# Editing a helical minibinder against an archaeal MobA-like protein

The target, an archaeal MobA-like NTP transferase domain-containing protein: MSFIGLLLAGGKSLRMGQDKSLMFGGVARKKELLFRIGACRVIVLCGEAARINMFEGEVWPDPEHCNGIHEVVEWAIGELDDDVLLVPCDAFLLEEKACSAFVELAKNGGVPVDGDGRRQPLFSYIPRTFDVPKTASSMREIVKLLPTINTQKYGLIFTNFNRSEQLKEYRDELSRL

The starting 63-residue minibinder: MITLEEVEKEVKKRTDKFLKELEKKIKENPDLTPEEIAKIVKIFERSLRGYVDEALERIKKQQ

Folding the sequences together gives this model.
């Protein structure tokens, strides 16, 4: 099965004191993981155009008309003609076996869950045949009609770390990178 | 499996689309300077080069 990996590297959090796209092996580690699990192409969505040279390979800046991640994702999917796997840059615990298992289960579309069973839209597998709602105001709304894939047994694998409190809370898990 | 033909087709598709979008942007924004236009082109070229470089690396690894 062939898909395009979309690495979501447009947001940075100054609350962590550094750019999240560079933490824990950065975007480069996640890109290599995506190629190993079968991505035919990986595109880094870098946010503002000034960030384009921070990353190697194929990098797309946000279009001027997009306001928020859900609009950027909708636009990017519309520019492509393949299944898409979303991965946020702050998915620091992402590992190959869990991602490969998720993709296999989600080949007709799917949204994984974290260790608490909560859907994680930023890790969604979106089939090329899926009609992305154009009136959506959030990632949750974009993927609302995609099935939930029970990935709870993988714990924190499908978790993005968007605050420094989360890094402190999960320090032991992060140290195993 | 990615082929050179697919890479050439993708490059042509993206370039044609970019040129149409650039023409529209210039018409809609008459205040754009040549320096600003050059910056827009440079961003597109960087993105396209990134695609080509990675695609060719993938093709090389398939051999």
């Amino acid at each position: 099965m062939s898909f395009i990996g979309l690495l979501l590297a447009g947001g940075k959090s100054l609350r962590m004191g550094q750019d999240k796209s560079l933490m824990f092996g950065g975007v480069a580690r996640k890109k290599e993981l995506l190629f190993r699990i079968g991505a035919c192409r990986v595109i880094v969505l870098c946010g503002e155009a000034a960030r384009i040279n921070m990353f190697e390979g194929e990098v797309w800046p946000d279009p001027e008309h997009c306001n928020g991640i859900h609009e950027v994702v909708e636009w990017a999917i519309g520019e492509l003609d393949d299944d898409v796997l979303l991965v946020p840059c702050d998915a620091f615990l992402l590992e190959e076996k869990a991602c490969s298992a998720f993709v296999e289960l989600a080949k007709n579309g799917g949204v994984p869950v974290d260790g608490d069973g909560r859907r994680q839209p930023l890790f969604s597998y979106i089939p090329r045949t899926f009609d992305v709602p154009k009136t959506a105001s959030s990632m949750r709304e974009i993927v609302k009609l995609l099935p939930t894939i029970n990935t709870q047994k993988y714990g924190l694998i499908f978790t993005n770390f968007n605050r420094s409190e989360q890094l402190k809370e999960y320090r032991d898990e992060l140290s195993r990178l | 499996m990615i082929t050179l033909e697919e890479v050439e087709k993708e490059v042509k598709k993206r370039t044609d689309k970019f040129l149409k979008e650039l023409e529209k942007k210039i018409k809609e924004n008459p205040d754009l300077t040549p320096e600003e236009i050059a910056k827009i082109v440079k961003i597109f070229e960087r993105s396209l080069r990134g695609y080509v470089d990675e695609a060719l690396e993938r093709i090389k690894k398939q051999q």

The site centred on target strands carrying R41 and V42 and a loop running from E56 to P61. Target helices added K31, F35, I52, N53 and E79, giving a mix of charges, exposed backbone and hydrophobic patches, which the binder met with two helices. All statements about structure and binding here come from computation, and none was measured.

Each mutant was built on the current lead, initially the starting design, and compared with it. Edits always refer to binder residues.

## 1. S47A

S47, on helix 2, hydrogen-bonded to the backbone of target V59. Changing it to alanine was predicted to be strongly deleterious. The mutant could not be placed reliably on the target, perhaps because the starting design depended on that hydroxyl to locate it against the loop.

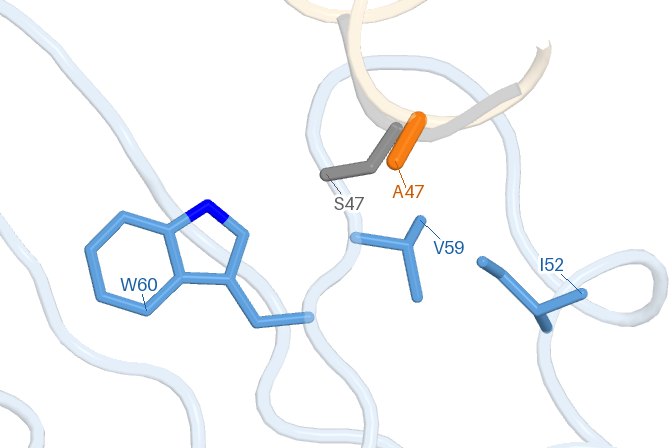
S47A overlaid on the earlier pose, with the old side chain in gray, the new one in orange and target I52, V59 and W60 in blue. Only one of the repeated predictions is pictured each time, with dashes for its possible hydrogen bonds; the text follows the consensus of the predictions, so the two can differ.

## 2. L4I/E21F

Neither L4 nor E21, both on helix 1, made lasting contact with the target. Replacing them gave a large predicted loss and no dependable binding mode. The contacts did not explain this result.

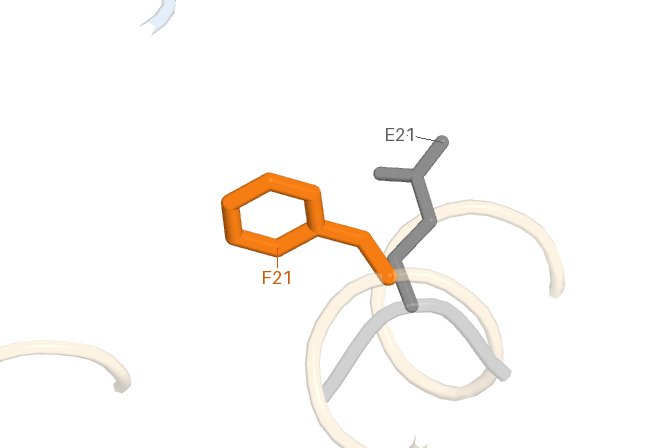
E21F overlaid on the earlier pose, with no target residue near enough to draw.

## 3. E10D/K17L

On helix 1, E10 lay against target R41 and K17 against target E79, each forming a salt bridge. The mutant was expected to be a much weaker binder, and its position was uncertain. Aspartate has less reach than glutamate and leucine has no charge, so either pairing may have suffered.

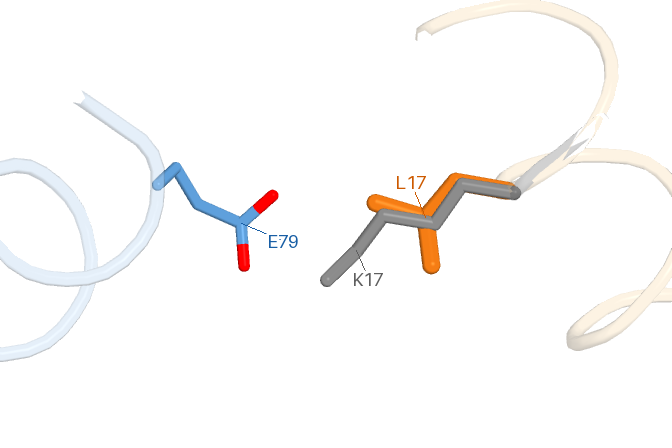
K17L overlaid on the earlier pose beside target E79.

## 4. E10R/S47F

These edits replaced the glutamate paired with target R41 and the serine bonded to target V59. Together they were predicted to be highly deleterious, and no convincing complex emerged. Repulsion between arginines and crowding of the loop by phenylalanine were both plausible causes.

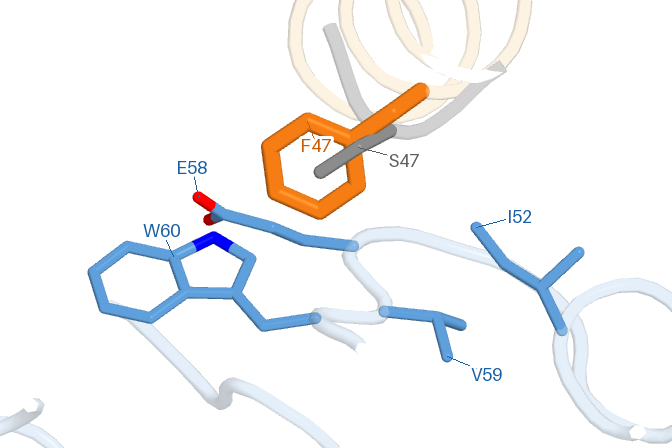
S47F overlaid on the earlier pose near target I52, E58, V59 and W60.

## 5. K25Q/I43L/Y51F

K25 on helix 1 formed a salt bridge with target E64. On helix 2, I43 rested on target P61, and Y51 on target R41 and E58. A large predicted loss followed, with no well-defined placement. Although mild in appearance, the edits removed a charge, moved a branch and deleted a hydroxyl, any of which could have mattered.

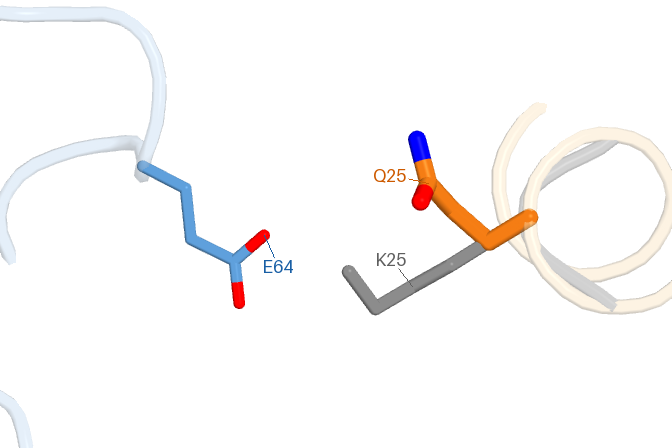
K25Q overlaid on the earlier pose beside target E64.

## 6. E21K/I40E/D53R

E21 on helix 1 and I40 and D53 on helix 2 all lacked a consistent target partner. The combination was predicted to be beneficial and became the current lead. K21 formed a salt bridge with target E79, while K25 lost its bridge to target E64. Turning an acid into a base near E79 probably helped, though its effect could not be separated from the other edits.

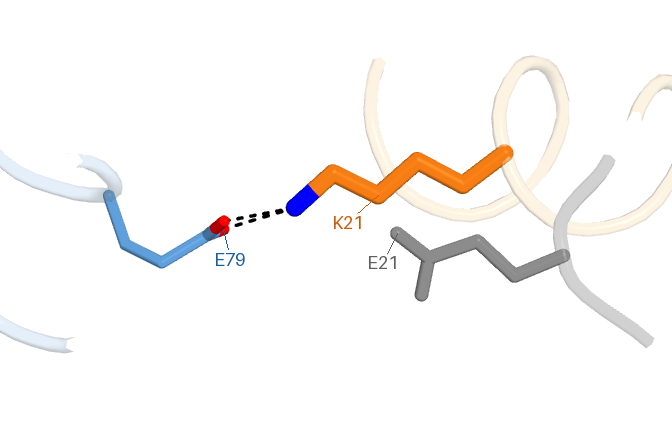
E21K shown with target E79.

## 7. R58D/K61Y

Near the end of helix 2, R58 leaned on target F35 and hydrogen-bonded to the backbone of target C40, while K61 grazed target E32. This mutant was expected to be a weaker binder and was set aside. Neither new residue held a contact, and among other shifts K21 lost its bridge to target E79. Aspartate probably could not replace arginine's long, hydrogen-bond-donating side chain, although K61Y may also have contributed.

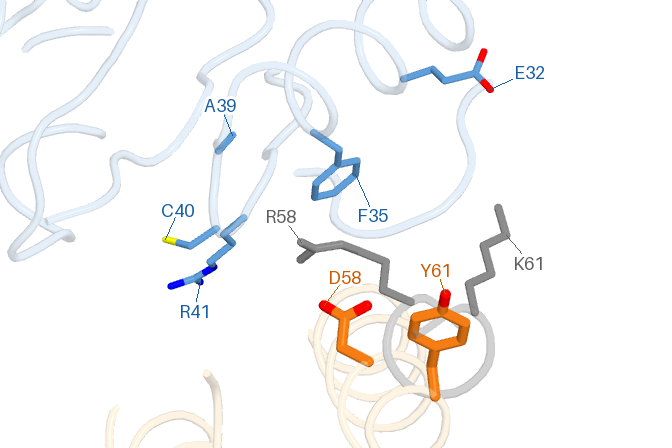
R58D/K61Y near target E32, F35, A39, C40 and R41.

## 8. K21R

The lysine paired with target E79 was changed to arginine. The result was a predicted gain, and the edit was kept. R21 preserved the salt bridge, K25 regained target E64, and R58 settled against target C40, although binder E40 also came near the like-charged E64. Arginine's longer reach and broader charged group may have let the helices sit more comfortably.

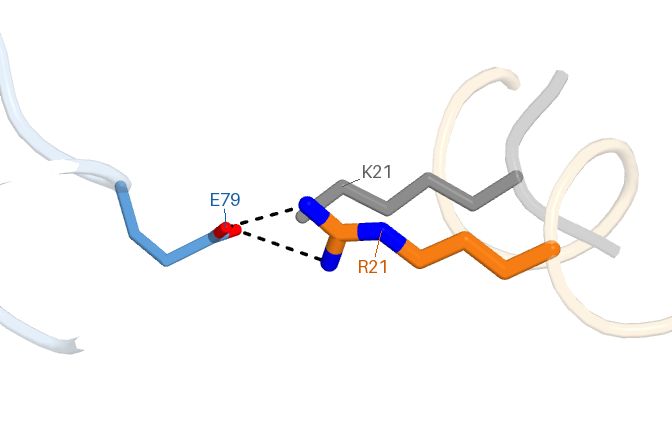
K21R shown with target E79.

## 9. R14F/R46P

R14 on helix 1 bridged to target E58 while lying near the positive target R41. R46 on helix 2 touched target I52 and hydrogen-bonded to target N53 and the backbone of F55 and G57. The edits were predicted to be severely deleterious, leaving no reliable complex. Proline cannot supply those bonds and tends to disrupt helices, making it a likely but unproven cause.

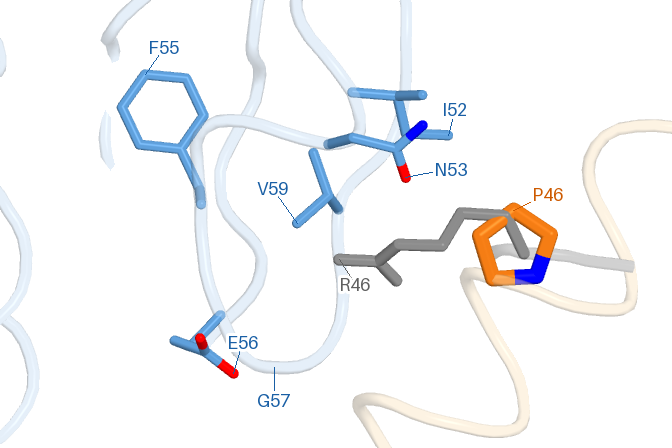
R46P near target I52, N53, F55, E56, G57 and V59.

## 10. I43V/S47L

I43 sat against target A49 and P61, and S47 still bonded to the backbone of target V59. The mutant was expected to bind far more weakly, and its orientation was unresolved. Valine may have covered the hydrophobic patch less well, or leucine may have been too bulky beside the loop.

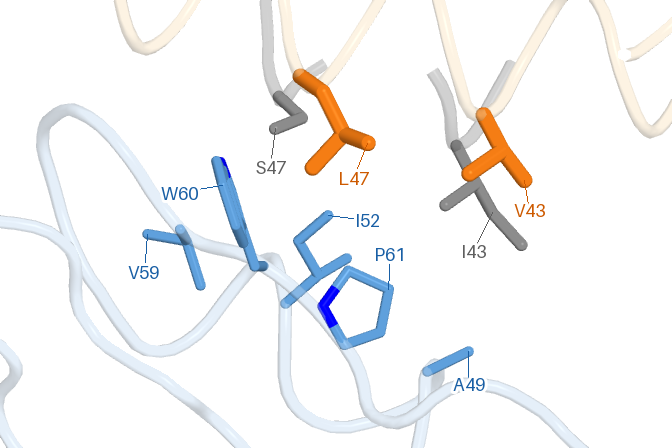
I43V/S47L near target A49, I52, V59, W60 and P61.

## 11. R14M

R14 lay between an attractive partner, target E58, and a repulsive one, target R41. Methionine was predicted to be beneficial here and entered the current lead. It packed against R41, suggesting that relief from repulsion and a nonpolar contact outweighed the lost salt bridge. Elsewhere, K13 paired with target D82, K17 traded its bridge to target E79 for packing, and K25 and E40 both disengaged from target E64.

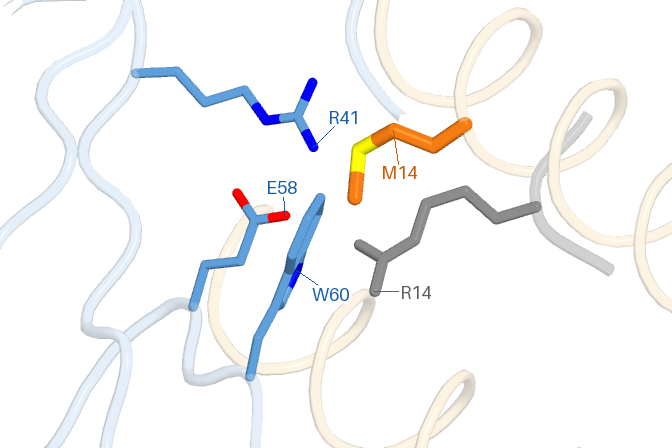
R14M shown with target R41, E58 and W60.

## 12. Y51K

Y51 lay across target R41 and E58. Substituting lysine produced a predicted loss, so tyrosine stayed. K51 still touched E58 but brought positive charge near R41, and K13 lost its bridge to target D82. This edit probably introduced the kind of repulsion that R14M had removed.

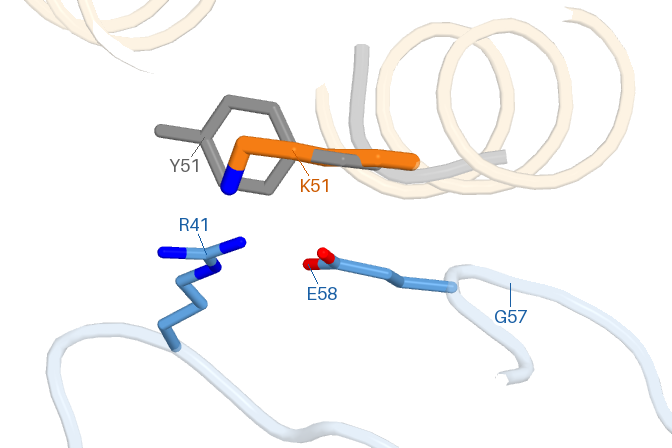
Y51K shown with target R41, G57 and E58.

## 13. R46M/E54M

R46 hydrogen-bonded to target N53 and nearby backbone while touching target I52 and V59. E54, also on helix 2, nestled against target K31, F35 and G57, forming a salt bridge with K31. The predicted loss was large, and no trustworthy arrangement remained. Methionine offers length without charge or strong hydrogen bonding, suggesting that polar chemistry mattered at one or both positions.

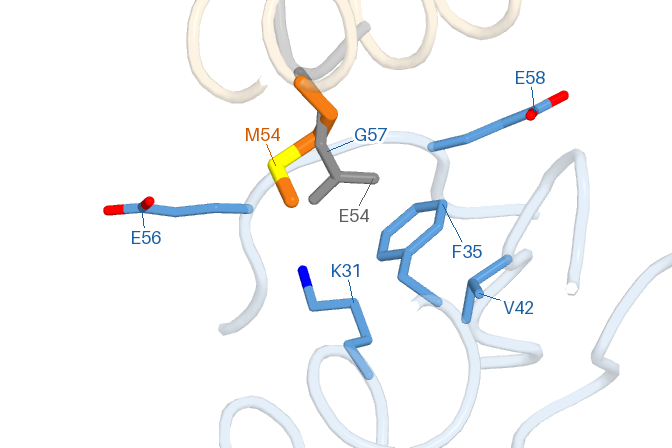
E54M near target K31, F35, V42, E56, G57 and E58.

## 14. I26L

I26 on helix 1 had no regular contact with the target. Leucine was predicted to be about neutral and was not adopted. It also stayed off the interface, where an exchange of similar hydrophobic residues presumably changed little.

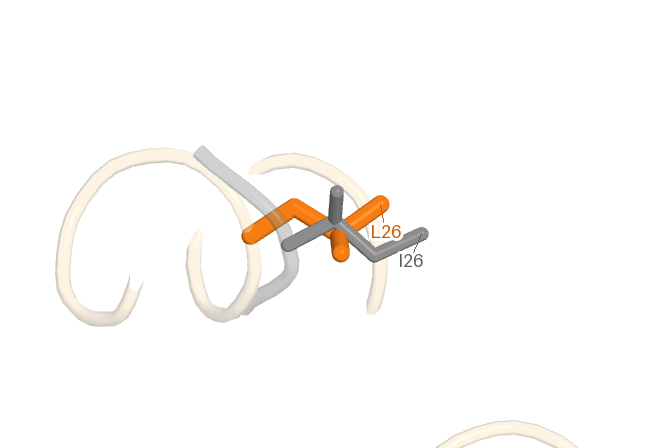
I26L, with no target residue near enough to draw.

## 15. I43L/Y51W/E54Q

I43 covered target P61, Y51 covered target R41 and E58, and E54 met target K31, F35 and G57. The mutant was expected to be a much weaker binder. L43 and W51 kept their packing, and W51 added a hydrogen bond to the backbone of target C40, but Q54 retained only G57. Losing K31 and F35 was a plausible cause, though the edits were not separated.

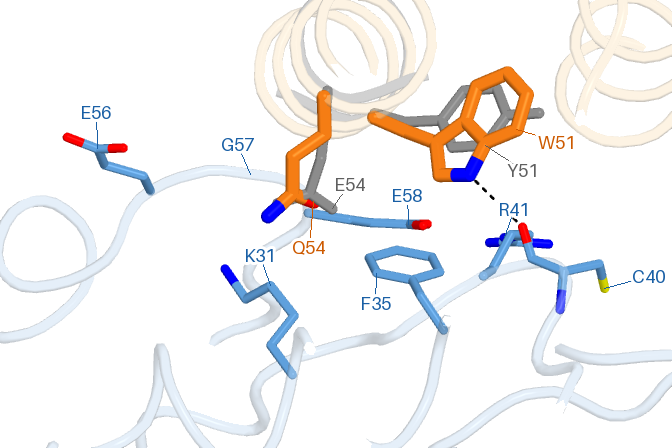
Y51W/E54Q near target K31, F35, C40, R41, G57 and E58.

## 16. E54Y

Here E54, the partner of target K31, F35 and G57, was edited alone. Tyrosine was predicted to be strongly deleterious. It touched only F35, and S47 switched its hydrogen bond from target W60 to the backbone of target V59. Like the methionine and glutamine mutants, this one suggested that position 54 needed a negative charge opposite K31.

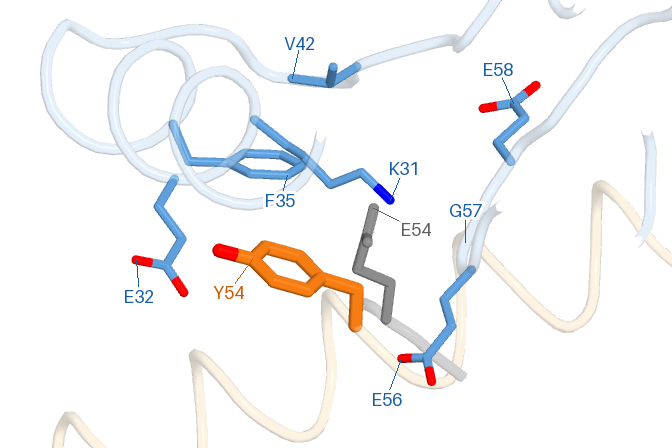
E54Y near target K31, E32, F35, V42 and G57.

## 17. K17V/S47A

In the current lead, K17 rested against target E79 and L80, and S47 hydrogen-bonded to target W60. The pair of edits gave a predicted gain and was kept. V17 only brushed E79, and A47 skimmed target E58, V59 and W60. K13 and R21 gained hydrogen bonds to the target backbone at D81 and G78, respectively, while R46 lost those to target F55 and G57.

Smaller side chains may have let helix 1 settle differently. S47A alone had caused a large predicted loss in the starting design, so its effect apparently depended on K17V, the intervening edits, or both.

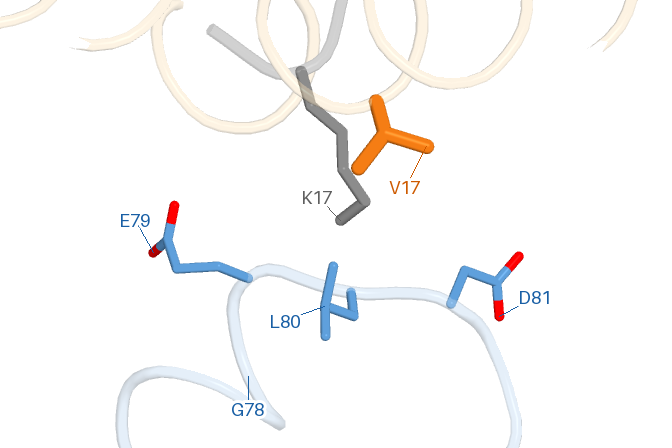
K17V near target G78, E79, L80 and D81.

## The resulting design

The best design was mutant 17: MITLEEVEKEVKKMTDVFLKRLEKKIKENPDLTPEEIAKEVKIFERALRGYVREALERIKKQQ

It carried R14M/K17V/E21R/I40E/S47A/D53R and was expected to be a much stronger binder than the starting design, with a confidently modelled interface.

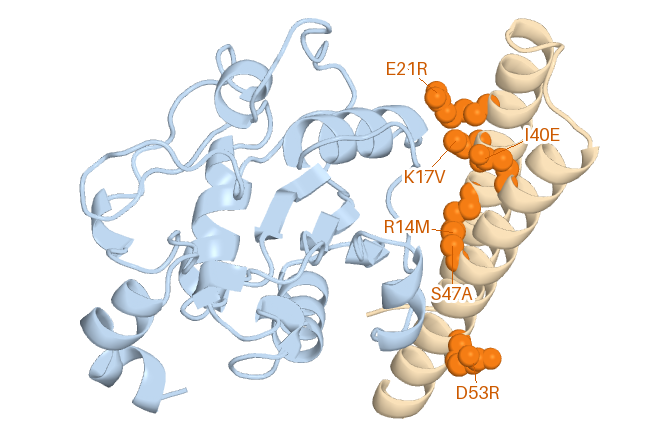
The whole final complex, with the target in pale blue, the binder in pale orange and side chains that differ from the start as orange spheres.

## What this target wants

On helix 2, the predictions most clearly favored glutamate at 54, paired with target K31 and packed against F35 and G57. They also favored keeping tyrosine at 51 over target R41 and E58. Isoleucine at 43 on target P61, arginine at 46 by target I52 and N53, and arginine at 58 on target F35 appeared worth retaining, though each was edited only in combination. K39, never edited, paired with target E64 in the final model.

On helix 1, the favored design met target R41 with glutamate at 10 and an uncharged methionine at 14. Basic residues faced the target's acidic stretch: K13 by D81 and D82, and arginine, preferred to lysine, at 21 by G78 and E79.

The predictions argued against placing positive charge beside target R41 or removing the acid at 54. Combined edits also cautioned against proline at 46 and bulk at 47, where the choice between serine and alanine depended on the rest of the binder.